# Side-chain recognition between a minibinder and FlbT

The target is the flagellar biosynthesis repressor FlbT from Hyphomicrobiales, or possibly one domain of it: MRLSLRAGERVYVNGAVLRVDRKVSLELLNDATFLLETHVLQAEAATTPLRQLYFAVQTILMEPANADDARTLCRSLQAGILATVTDPDIAEGVVGAGQLVETGRLIEALKLIRGLYPAEAALMAPAPQAGAVIPELTISSVESPVHPA

The starting design is a helical minibinder of 94 residues: EIDEDLEYLDDILERSGNLEDLIELIAEELKRIESSEDLSDSFRRVYRFAKNIISYGYEVLRGKDDSPEQREAPAETLKDALKFLRRFFERENQ

The two are predicted to dock like this:
């Protein structure tokens, strides 16, 4: 299996996180657990509770130095979702993902969370914007004093 | 400078009894951090992640009038997001 990675892109392979400083091609010569850049959630896209949970689990996997703090955040995100969610399939899925994380089955947890995205999307009209909820950022973009001019 | 900003946010989180005032102070501090010119790309990504968590948590809290228990879990998520951001910054600058 051959993979093309751009400069700065990261890939997880069997407990190692690799970053390339230039465009490279990699060939995987045997079976390995692998998380591709295409399944790596960007921070800007973590705009919903399940995507935020996904990003926390992804951080445990891809940021070993920060894994313990990411696990703590993951537990807080899970608790927050379970306290507010009304969809029983999402609630069951979040519990299952948390159990997978606690047992170190991080790739399986990521796959499970991705599978819940359609159910989350069905519950949400417009998704909350990152800046739209923080009053200062919202006020700055809407209430420009240059209106009379 | 960024260490001082994150430490200040942590102090506010521990002292605040008024969640709306806390969120407004957090939003102001996040705006200051985002406008800083010396942040690494890694920290900027983690910052955006923490900002998304805080923004969503604020929207949830605005929609809940009646139950202190329903506010507790979102408030804890906000605190843990800020602690995660702070500790990420500390490790990057060691």
């Amino acid at each position: 299996m051959r993979l093309s990675l751009r400069a700065g892109e990261r890939v997880y392979v069997n407990g190692a996180v690799l970053r390339v400083d230039r465009k490279v091609s990699l060939e995987l010569l045997n079976d390995a657990t692998f998380l591709l850049e295409t399944h790596v959630l960007q921070a800007e896209a973590a705009t919903t509770p399940l995507r935020q949970l996904y990003f926390a689990v992804q951080t445990i996997l891809m940021e070993p130095a920060n894994a313990d703090d990411a696990r703590t955040l993951c537990r807080s995100l899970q608790a927050g979702i379970l306290a507010t969610v009304t969809d029983p399939d999402i609630a069951e899925g979040v519990v299952g993902a948390g159990q997978l994380v606690e047992t170190g089955r991080l790739i399986e947890a990521l796959k499970l969370i991705r599978g819940l995205y359609p159910a989350e999307a069905a519950l949400m009209a417009p998704a909350p914007q990152a800046g739209a909820v923080i009053p200062e950022l919202t006020i700055s973009s809407v209430e420009s004093p240059v209106h009379p001019a | 400078e960024i260490d001082e900003d994150l430490e200040y946010l942590d102090d506010i989180l521990e002292r605040s009894g008024n969640l709306e005032d806390l969120i407004e102070l957090i939003a102001e501090e996040l705006k200051r951090i985002e406008s800083s010119e010396d942040l690494s790309d890694s920290f900027r990504r983690v910052y955006r992640f923490a900002k998304n968590i805080i923004s969503y948590g604020y929207e949830v809290l605005r929609g809940k009038d009646d139950s202190p228990e329903q506010r507790e879990a979102p408030a804890e998520t906000l605190k843990d997001a800020l602690k995660f951001l702070r500790r990420f910054f500390e490790r990057e600058n060691q």

The site runs from Ala43 and Glu44 of the target, across a helical surface bearing Phe55, Leu73 and Leu77, to a polar edge at Asn66 and Asp69. The binder covers it with helices 3 and 4, while helices 2 and 3 also meet the target's C-terminal tail.

All structures and outcomes here are computed, not measured, with each mutation's effect inferred from how a model rates the predicted interface. Each round mutates the reference, the best design so far, and is compared with it.

## Round 1: p.Val60Glu + p.Phe84Ala

Binder Val60 grazes target Thr84, while binder Phe84 lies against target Thr59, Asp69, Ala70 and Leu73. Carrying these mutations, the binder is predicted to attach far less firmly. No reliable pose emerges. Removing a well-seated aromatic ring is the likelier cause, since alanine cannot fill its space.

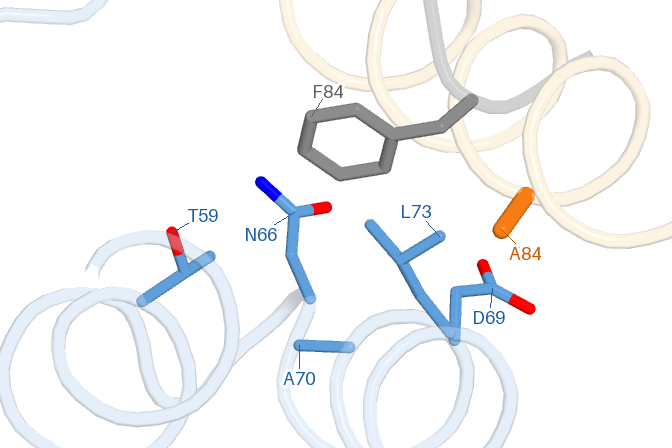
Close-up of p.Phe84Ala by target Thr59, Asp69 and Leu73, with the old side chain gray, the new one orange and target residues blue. These views use one predicted model apiece and draw its polar contacts as dashes; the discussion ignores those that don't recur across predictions.

## Round 2: p.Glu24Ala + p.Ala73Ser

Binder Glu24 has no lasting target contact, and binder Ala73 brushes target Ala79, Gly80 and Ala83. In the event of these mutations, predicted affinity falls sharply. The model cannot place the binder confidently, and the sparse original contacts do not explain why.

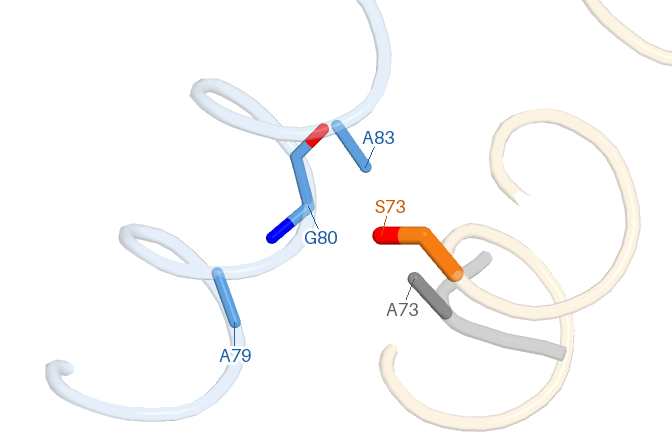
Close-up of p.Ala73Ser by target Ala79, Gly80 and Ala83.

## Round 3: p.Arg48Tyr + p.Lys51Gln

Binder Arg48 forms a salt bridge with target Glu44, and binder Lys51 rests on target Leu137. According to the prediction, the pair makes the binder worse at holding the target. Its placement becomes uncertain. The lost charge pairing or a poorly fitting ring could be responsible.

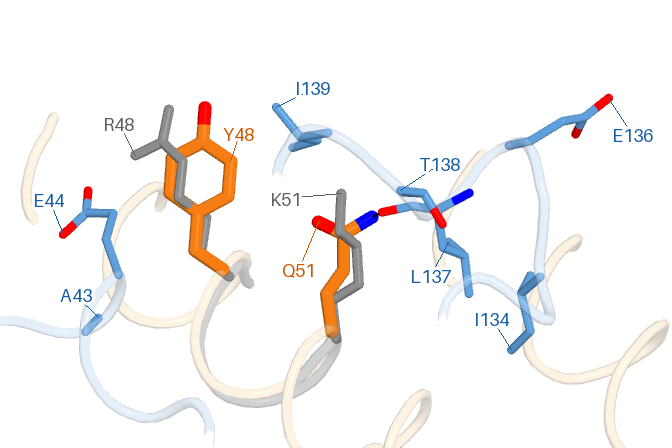
Close-up of p.Arg48Tyr + p.Lys51Gln by target Ala43, Glu44 and Leu137.

## Round 4: p.Glu28Val + p.Ser42Gly + p.Glu76Gln

Binder Glu28 and Ser42 make no steady target contact, and binder Glu76 skims target Ser76. With these mutations, the binder is expected to attach less firmly. No dependable pose results. Contacts offer little explanation, though valine and glycine may weaken the helices they occupy.

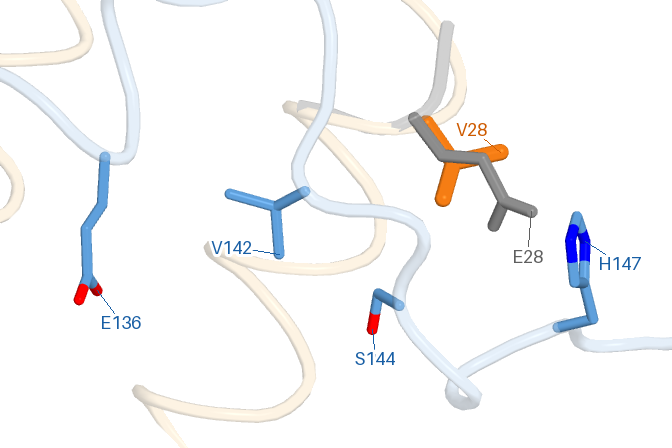
Close-up of p.Glu28Val by target Glu136, Val142, Ser144 and His147.

## Round 5: p.Ser55Pro + p.Arg91Ala

Binder Ser55 lightly touches target Ala130. Binder Arg91 hydrogen-bonds to target Asn66 and the Ala65 backbone, and pairs with target Asp69. Under these mutations, computed affinity drops steeply. The model settles on no clear arrangement. Proline probably disrupts helix 3, and alanine can make none of arginine's polar bonds, so either could account for the loss.

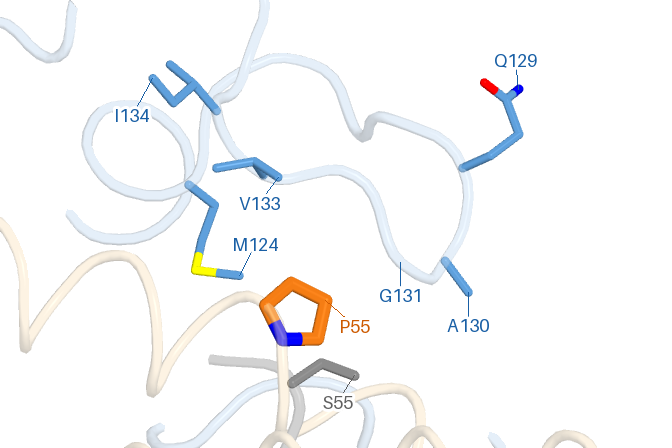
Close-up of p.Ser55Pro by target Gln129, Ala130 and Gly131.

## Round 6: p.Lys31Asn + p.Asn52Arg

Binder Lys31 forms a salt bridge with target Glu136. Binder Asn52 hydrogen-bonds to the backbone of target Ala43 and Ala46, and through its own backbone to target Gln52. According to the prediction, the pair makes the binder better at holding the target, and this design becomes the reference.

The pose shifts. Binder Arg52 lies along target Glu44 and Thr47 and bonds to the Glu44 backbone, while binder Asn31 only grazes target Thr138. Binder Ser42 gains a hydrogen bond to target Glu63, and binder Arg91 loses its bond to target Ala65. Arginine's reach and charge plausibly suit the region around the acidic Glu44, although neither mutation is tested alone.

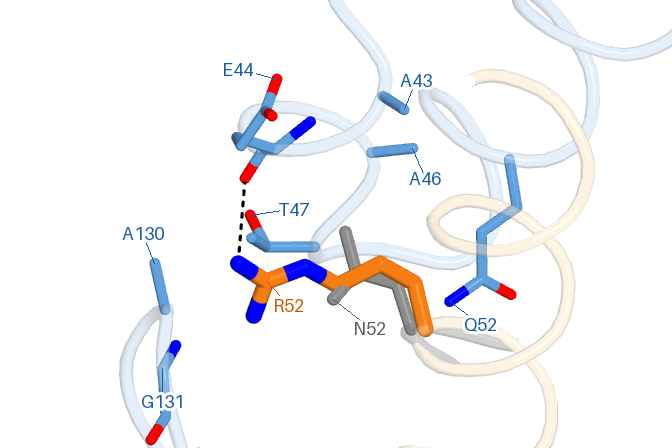
Close-up of p.Asn52Arg by target Ala43, Glu44, Ala46 and Thr47.

## Round 7: p.Ile53Ser + p.Tyr56Phe

Binder Ile53 nestles against target Gln52, Leu73 and Leu77, and binder Tyr56 against target Pro49. Carrying these mutations, the binder is predicted to attach much less firmly. No convincing pose remains. Phenylalanine preserves the ring, so suspicion falls on the small, polar serine facing the target's leucines.

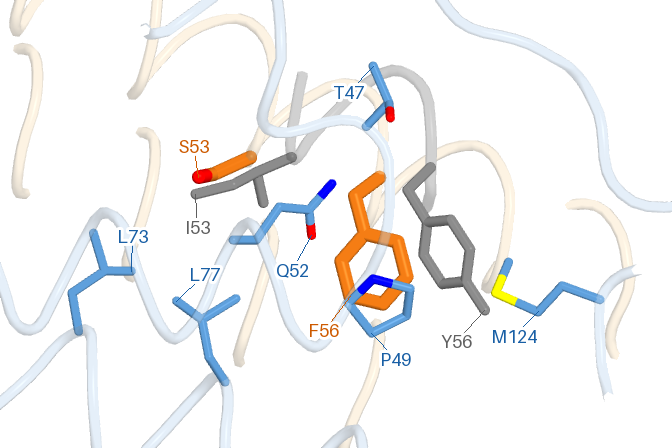
Close-up of p.Ile53Ser + p.Tyr56Phe, laid onto the earlier design's pose, by target Pro49, Gln52, Leu73 and Leu77.

## Round 8: p.Ala27Thr + p.Lys51Ile

Binder Ala27 sits against target Leu137, which binder Lys51 now only brushes. In the event of these mutations, affinity is expected to decrease greatly. The binder's position is unresolved. Both replacements branch close to the backbone and may strain their helices, but the contacts give no clear cause.

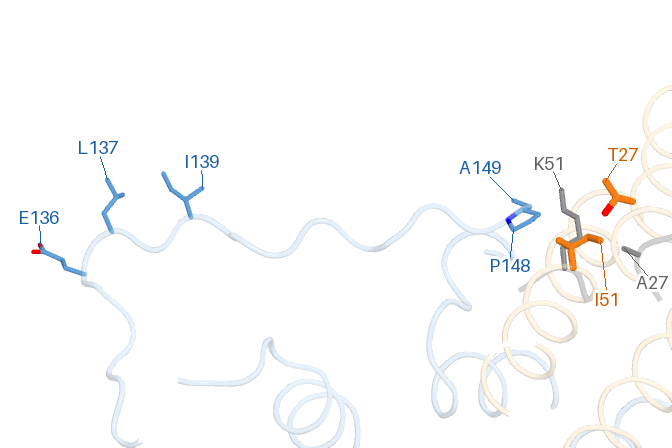
Close-up of p.Ala27Thr + p.Lys51Ile by target Glu136, Leu137 and Ile139.

## Round 9: p.Arg48Tyr + p.Arg52Leu

Both binder arginines engage target Glu44, Arg48 by a salt bridge and Arg52 through the target's backbone. The prediction is that replacing them makes the binder far worse at holding the target. No trustworthy pose is found. The pair removes positive charge beside an acidic residue, and leucine's side chain cannot donate a hydrogen bond, which may explain the decline.

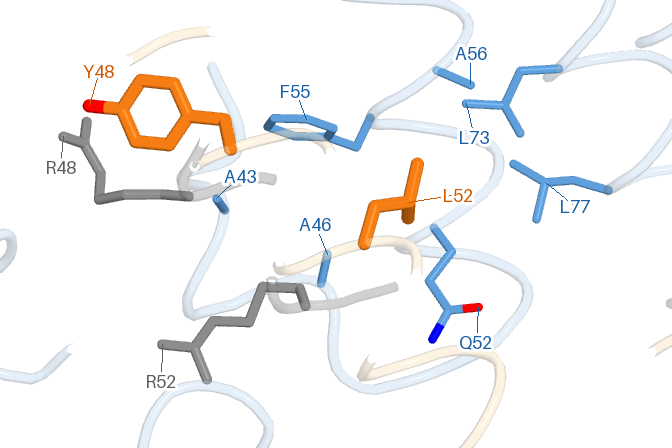
Close-up of p.Arg48Tyr + p.Arg52Leu by target Ala43, Ala46 and Gln52.

## Round 10: p.Arg48Ile + p.Val60Glu + p.Thr77Ile

Binder Arg48 pairs with target Glu44, and binder Val60 has no steady partner. Binder Thr77 touches target Ser76 and Leu77 and hydrogen-bonds to the Ser76 backbone. Carrying these mutations, the binder is predicted to attach far more firmly. All three pass into the new reference.

In a shifted pose, binder Ile48 covers target Ala43 and Glu44, binder Ile77 fits against target Ser76 and Leu77, and binder Glu60 makes no lasting contact. Binder Arg52 now bonds to the backbone of target Ala43 instead of Glu44. Nonpolar packing by the isoleucines probably outweighs the polar bonds surrendered, though their shares are unknown. The salt bridge at position 48 appears dispensable, and the tolerance of Glu60 here points further to p.Phe84Ala in round 1.

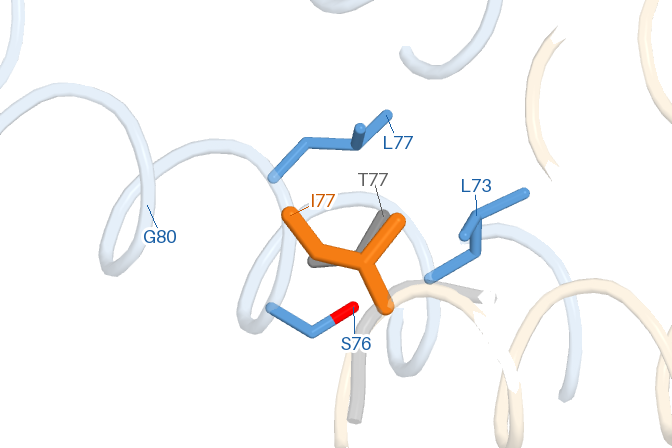
Close-up of p.Thr77Ile by target Leu73, Ser76, Leu77 and Gly80.

## Round 11: p.Arg52Asn + p.Arg87Asn + p.Phe88Gln

Binder Arg52 bonds to the target's Ala43 backbone and leans on its Thr47. Binder Arg87 pairs with target Asp69, and binder Phe88 covers target Glu63 and Asn66. With these mutations, modelled affinity decreases sharply.

The pose moves, and binder Asn52, Asn87 and Gln88 hydrogen-bond to target Ala43, Asp69 and Asn66, respectively. These bonds apparently fail to repay the loss of long charged side chains and an aromatic surface.

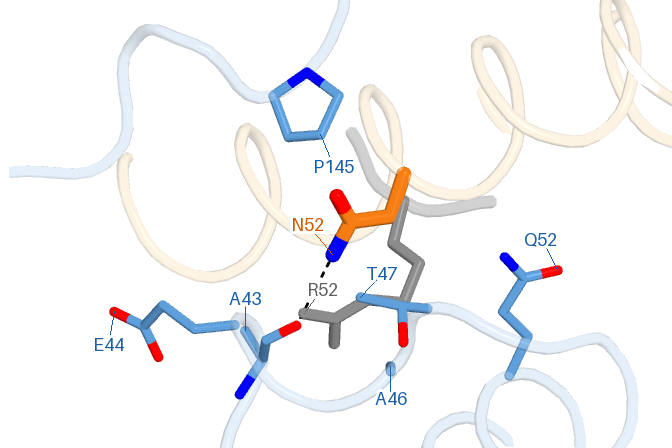
Close-up of p.Arg52Asn, with the old binder laid onto the new pose, by target Ala43, Ala46, Thr47 and Gln52.

## Round 12: p.Val46Met + p.Gly63Ala + p.Gln70Gly

Binder Val46 skims target Phe55 and Thr59, while binder Gly63 and Gln70 have no regular target contact. According to the prediction, these mutations make the binder worse at holding the target.

Binder Met46 settles against target Phe55, and the other two positions still lack partners. The added contact does not explain the decline, which may arise within the binder's own fold.

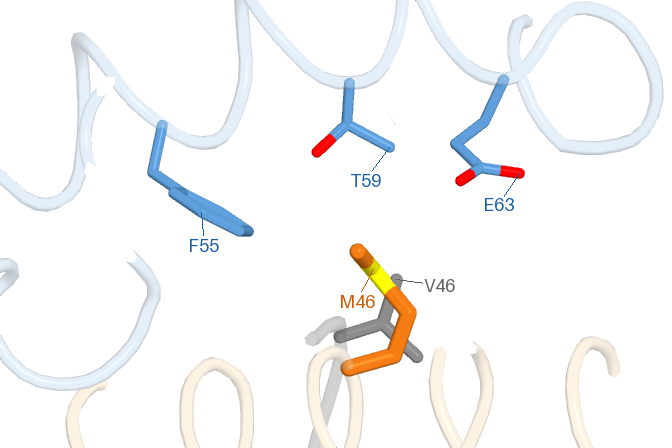
Close-up of p.Val46Met, with the old binder laid onto the new pose, by target Phe55, Thr59 and Glu63.

## Round 13: p.Asp80Glu + p.Phe84Met

Binder Asp80 rests on target Thr72 and Leu73 and hydrogen-bonds to target Ser76. Binder Phe84 spans target Thr59, Asp69, Ala70 and Leu73. Carrying these mutations, the binder is expected to attach far less firmly.

The pose shifts, binder Glu80 misses the Ser76 bond, and binder Met84 loses target Thr59 and Ala70. Although both mutations preserve chemical character, this surface seems to select for length and shape as well.

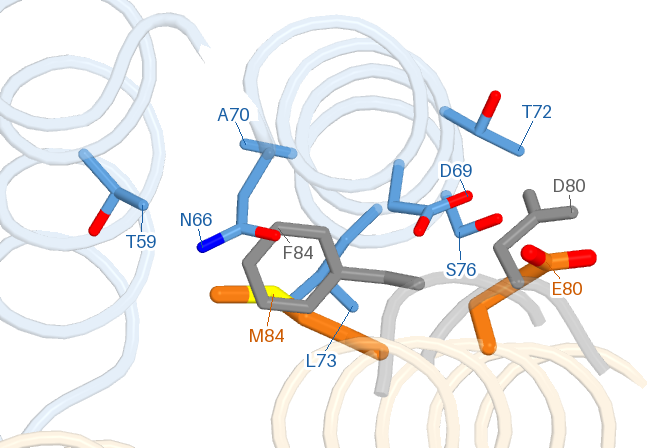
Close-up of p.Asp80Glu + p.Phe84Met by target Thr59, Ala70, Leu73 and Ser76.

## Round 14: p.Arg52Asn + p.Glu76Gln + p.Arg87Asn

Binder Arg52 engages target Ala43 and Thr47, binder Glu76 grazes target Ser76, and binder Arg87 pairs with target Asp69. In the event of these mutations, predicted affinity decreases.

In an altered pose, binder Asn52 keeps the Ala43 bond but misses Thr47, Asn87 trades the salt bridge for a hydrogen bond, and Gln76 remains marginal. The loss is milder than in round 11, suggesting that keeping binder Phe88 helps.

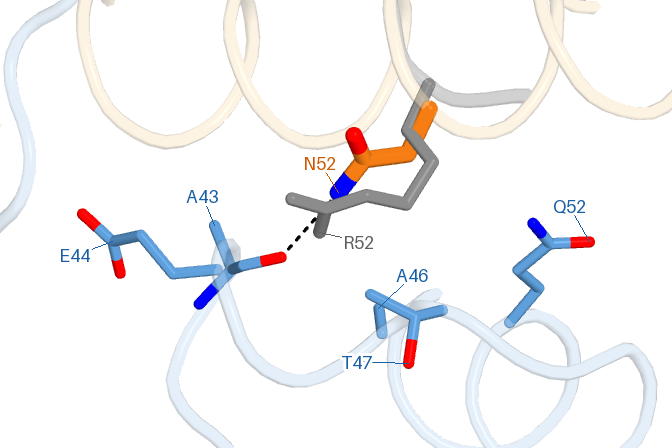
Close-up of p.Arg52Asn, with the old binder laid onto the new pose, by target Ala43, Glu44 and Thr47.

## Round 15: p.Ala75Lys + p.Phe88Gln

Binder Ala75 has no consistent target contact, and binder Phe88 lies over target Glu63 and Asn66. According to the prediction, the pair makes the binder much worse at holding the target.

Binder Lys75 finds no partner, while Gln88 hydrogen-bonds to target Asn66. As the pose shifts, binder Ser42 loses target Glu63 and binder Phe84 loses target Thr59. Together with round 11, this suggests that a broad ring serves here better than an amide, even against polar neighbors.

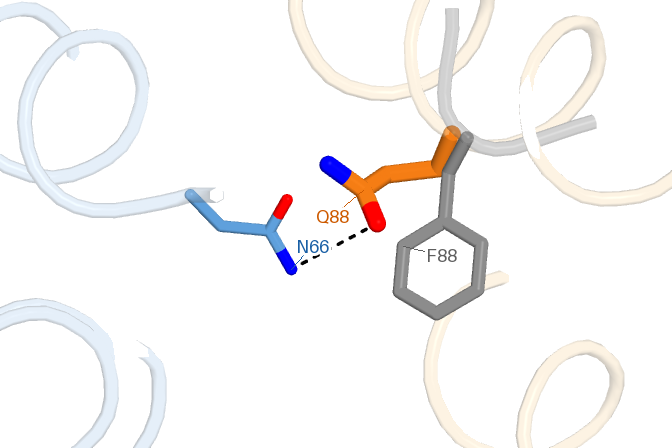
Close-up of p.Phe88Gln, with the old binder laid onto the new pose, by target Asn66.

## Round 16: p.Arg52Asn + p.Glu76Gln

Binder Arg52 reaches target Thr47 and the Ala43 backbone, and binder Glu76 brushes target Ser76. With this pair, the binder is predicted to attach less firmly.

Binder Asn52 only skims target Ala43, Ala46 and Gln52, while Gln76 changes little. Arginine's lost reach is the likelier cause, consistent with round 6. Round 14 also includes p.Arg87Asn and fares similarly, leaving the worth of that salt bridge uncertain.

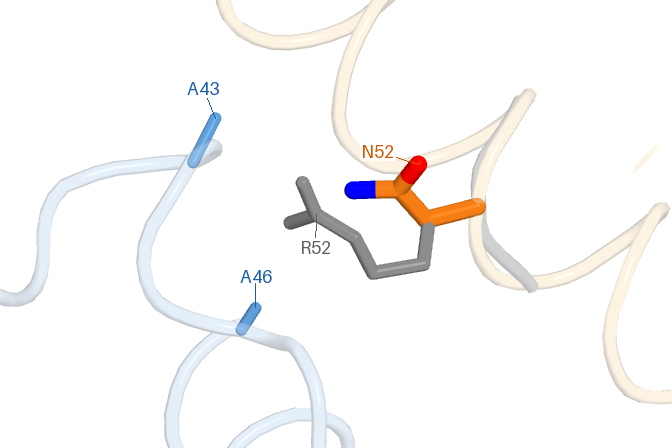
Close-up of p.Arg52Asn, with the old binder laid onto the new pose, by target Ala43 and Ala46.

## Round 17: p.Ile48Tyr + p.Asp80Glu

Binder Ile48 covers target Ala43 and Glu44, and binder Asp80 hydrogen-bonds to target Ser76 beside Thr72 and Leu73. Under these mutations, computed affinity falls steeply.

The pose changes: binder Tyr48 retains only target Ala43, and binder Arg52 leaves target Thr47. Binder Glu80 touches target Ser76 without bonding to it. Both replacements may be too long for their places, and each appears only in designs that lose ground.

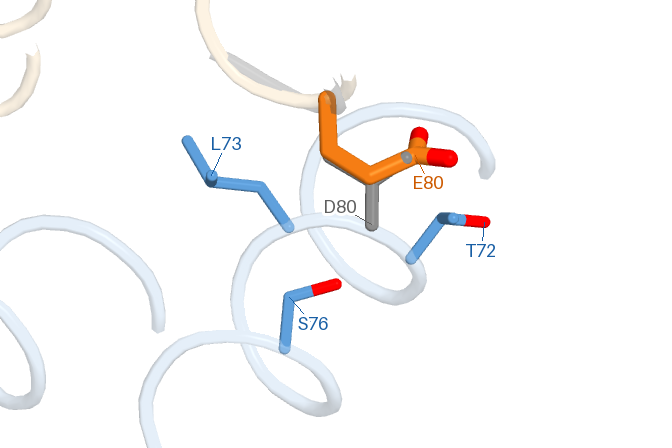
Close-up of p.Asp80Glu, with the old binder laid onto the new pose, by target Thr72, Leu73 and Ser76.

## Round 18: p.Ser42Asn + p.Arg45Gly

Binder Ser42 hydrogen-bonds to target Glu63, and binder Arg45 lightly touches target Ala43, Phe55, Met62 and Glu63. According to the prediction, the pair makes the binder worse at holding the target.

Binder Asn42 preserves the bond in a shifted pose, while Gly45 loses touch with target Met62 and Glu63. Glycine may also loosen helix 3, making it the more plausible cause.

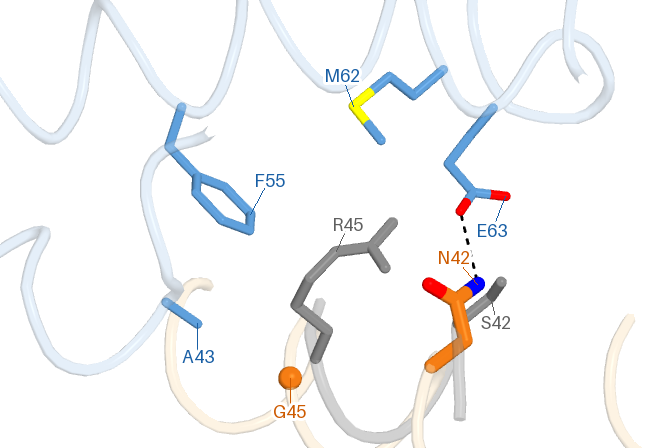
Close-up of p.Ser42Asn + p.Arg45Gly by target Ala43, Phe55, Met62 and Glu63.

## The resulting design

The best design comes from round 10 and carries p.Lys31Asn + p.Arg48Ile + p.Asn52Arg + p.Val60Glu + p.Thr77Ile. Its interface is modelled with confidence, and its predicted binding far exceeds that of the starting design.

Its sequence is: EIDEDLEYLDDILERSGNLEDLIELIAEELNRIESSEDLSDSFRRVYIFAKRIISYGYEELRGKDDSPEQREAPAEILKDALKFLRRFFERENQ

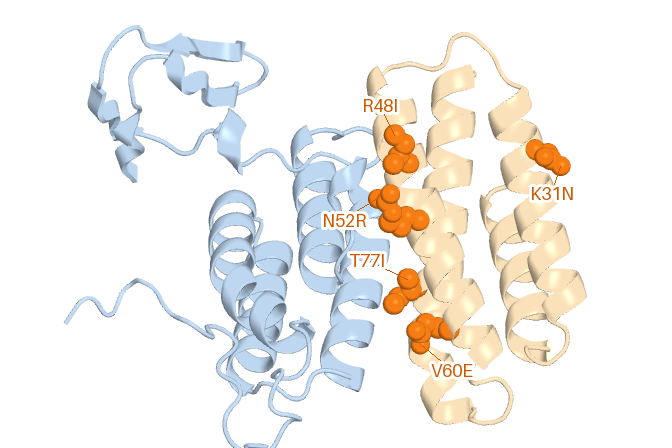
The whole final complex, with the target pale blue, the binder pale orange and side chains that differ from the start as orange spheres.

## What FlbT asks of a binder

The predictions favor a nonpolar center on binder helices 3 and 4. Binder Phe49, never mutated here, and Phe84 cover the surface around target Phe55, Thr59 and Leu73, while binder Ile53 and Ile77 meet target Leu77. Compact, nonpolar Ile48 suits target Ala43 and Glu44, and aromatic Phe88 suits target Glu63 and Asn66.

Around this center, they favor polar side chains of the appropriate length: a long arginine at binder position 52 for the target's Ala43 backbone and Thr47, and a short aspartate at 80 for target Ser76. Binder Ser42 bonds to target Glu63, and binder Arg87 and Arg91 complement target Asp69, though their individual value is unresolved.

The predictions disfavor designs that replace the binder's rings at 84 or 88, make 53 small and polar, lengthen 80, put tyrosine at 48, or introduce proline or glycine into the helices. Because the mutations are tested in combination, each of these preferences remains an inference.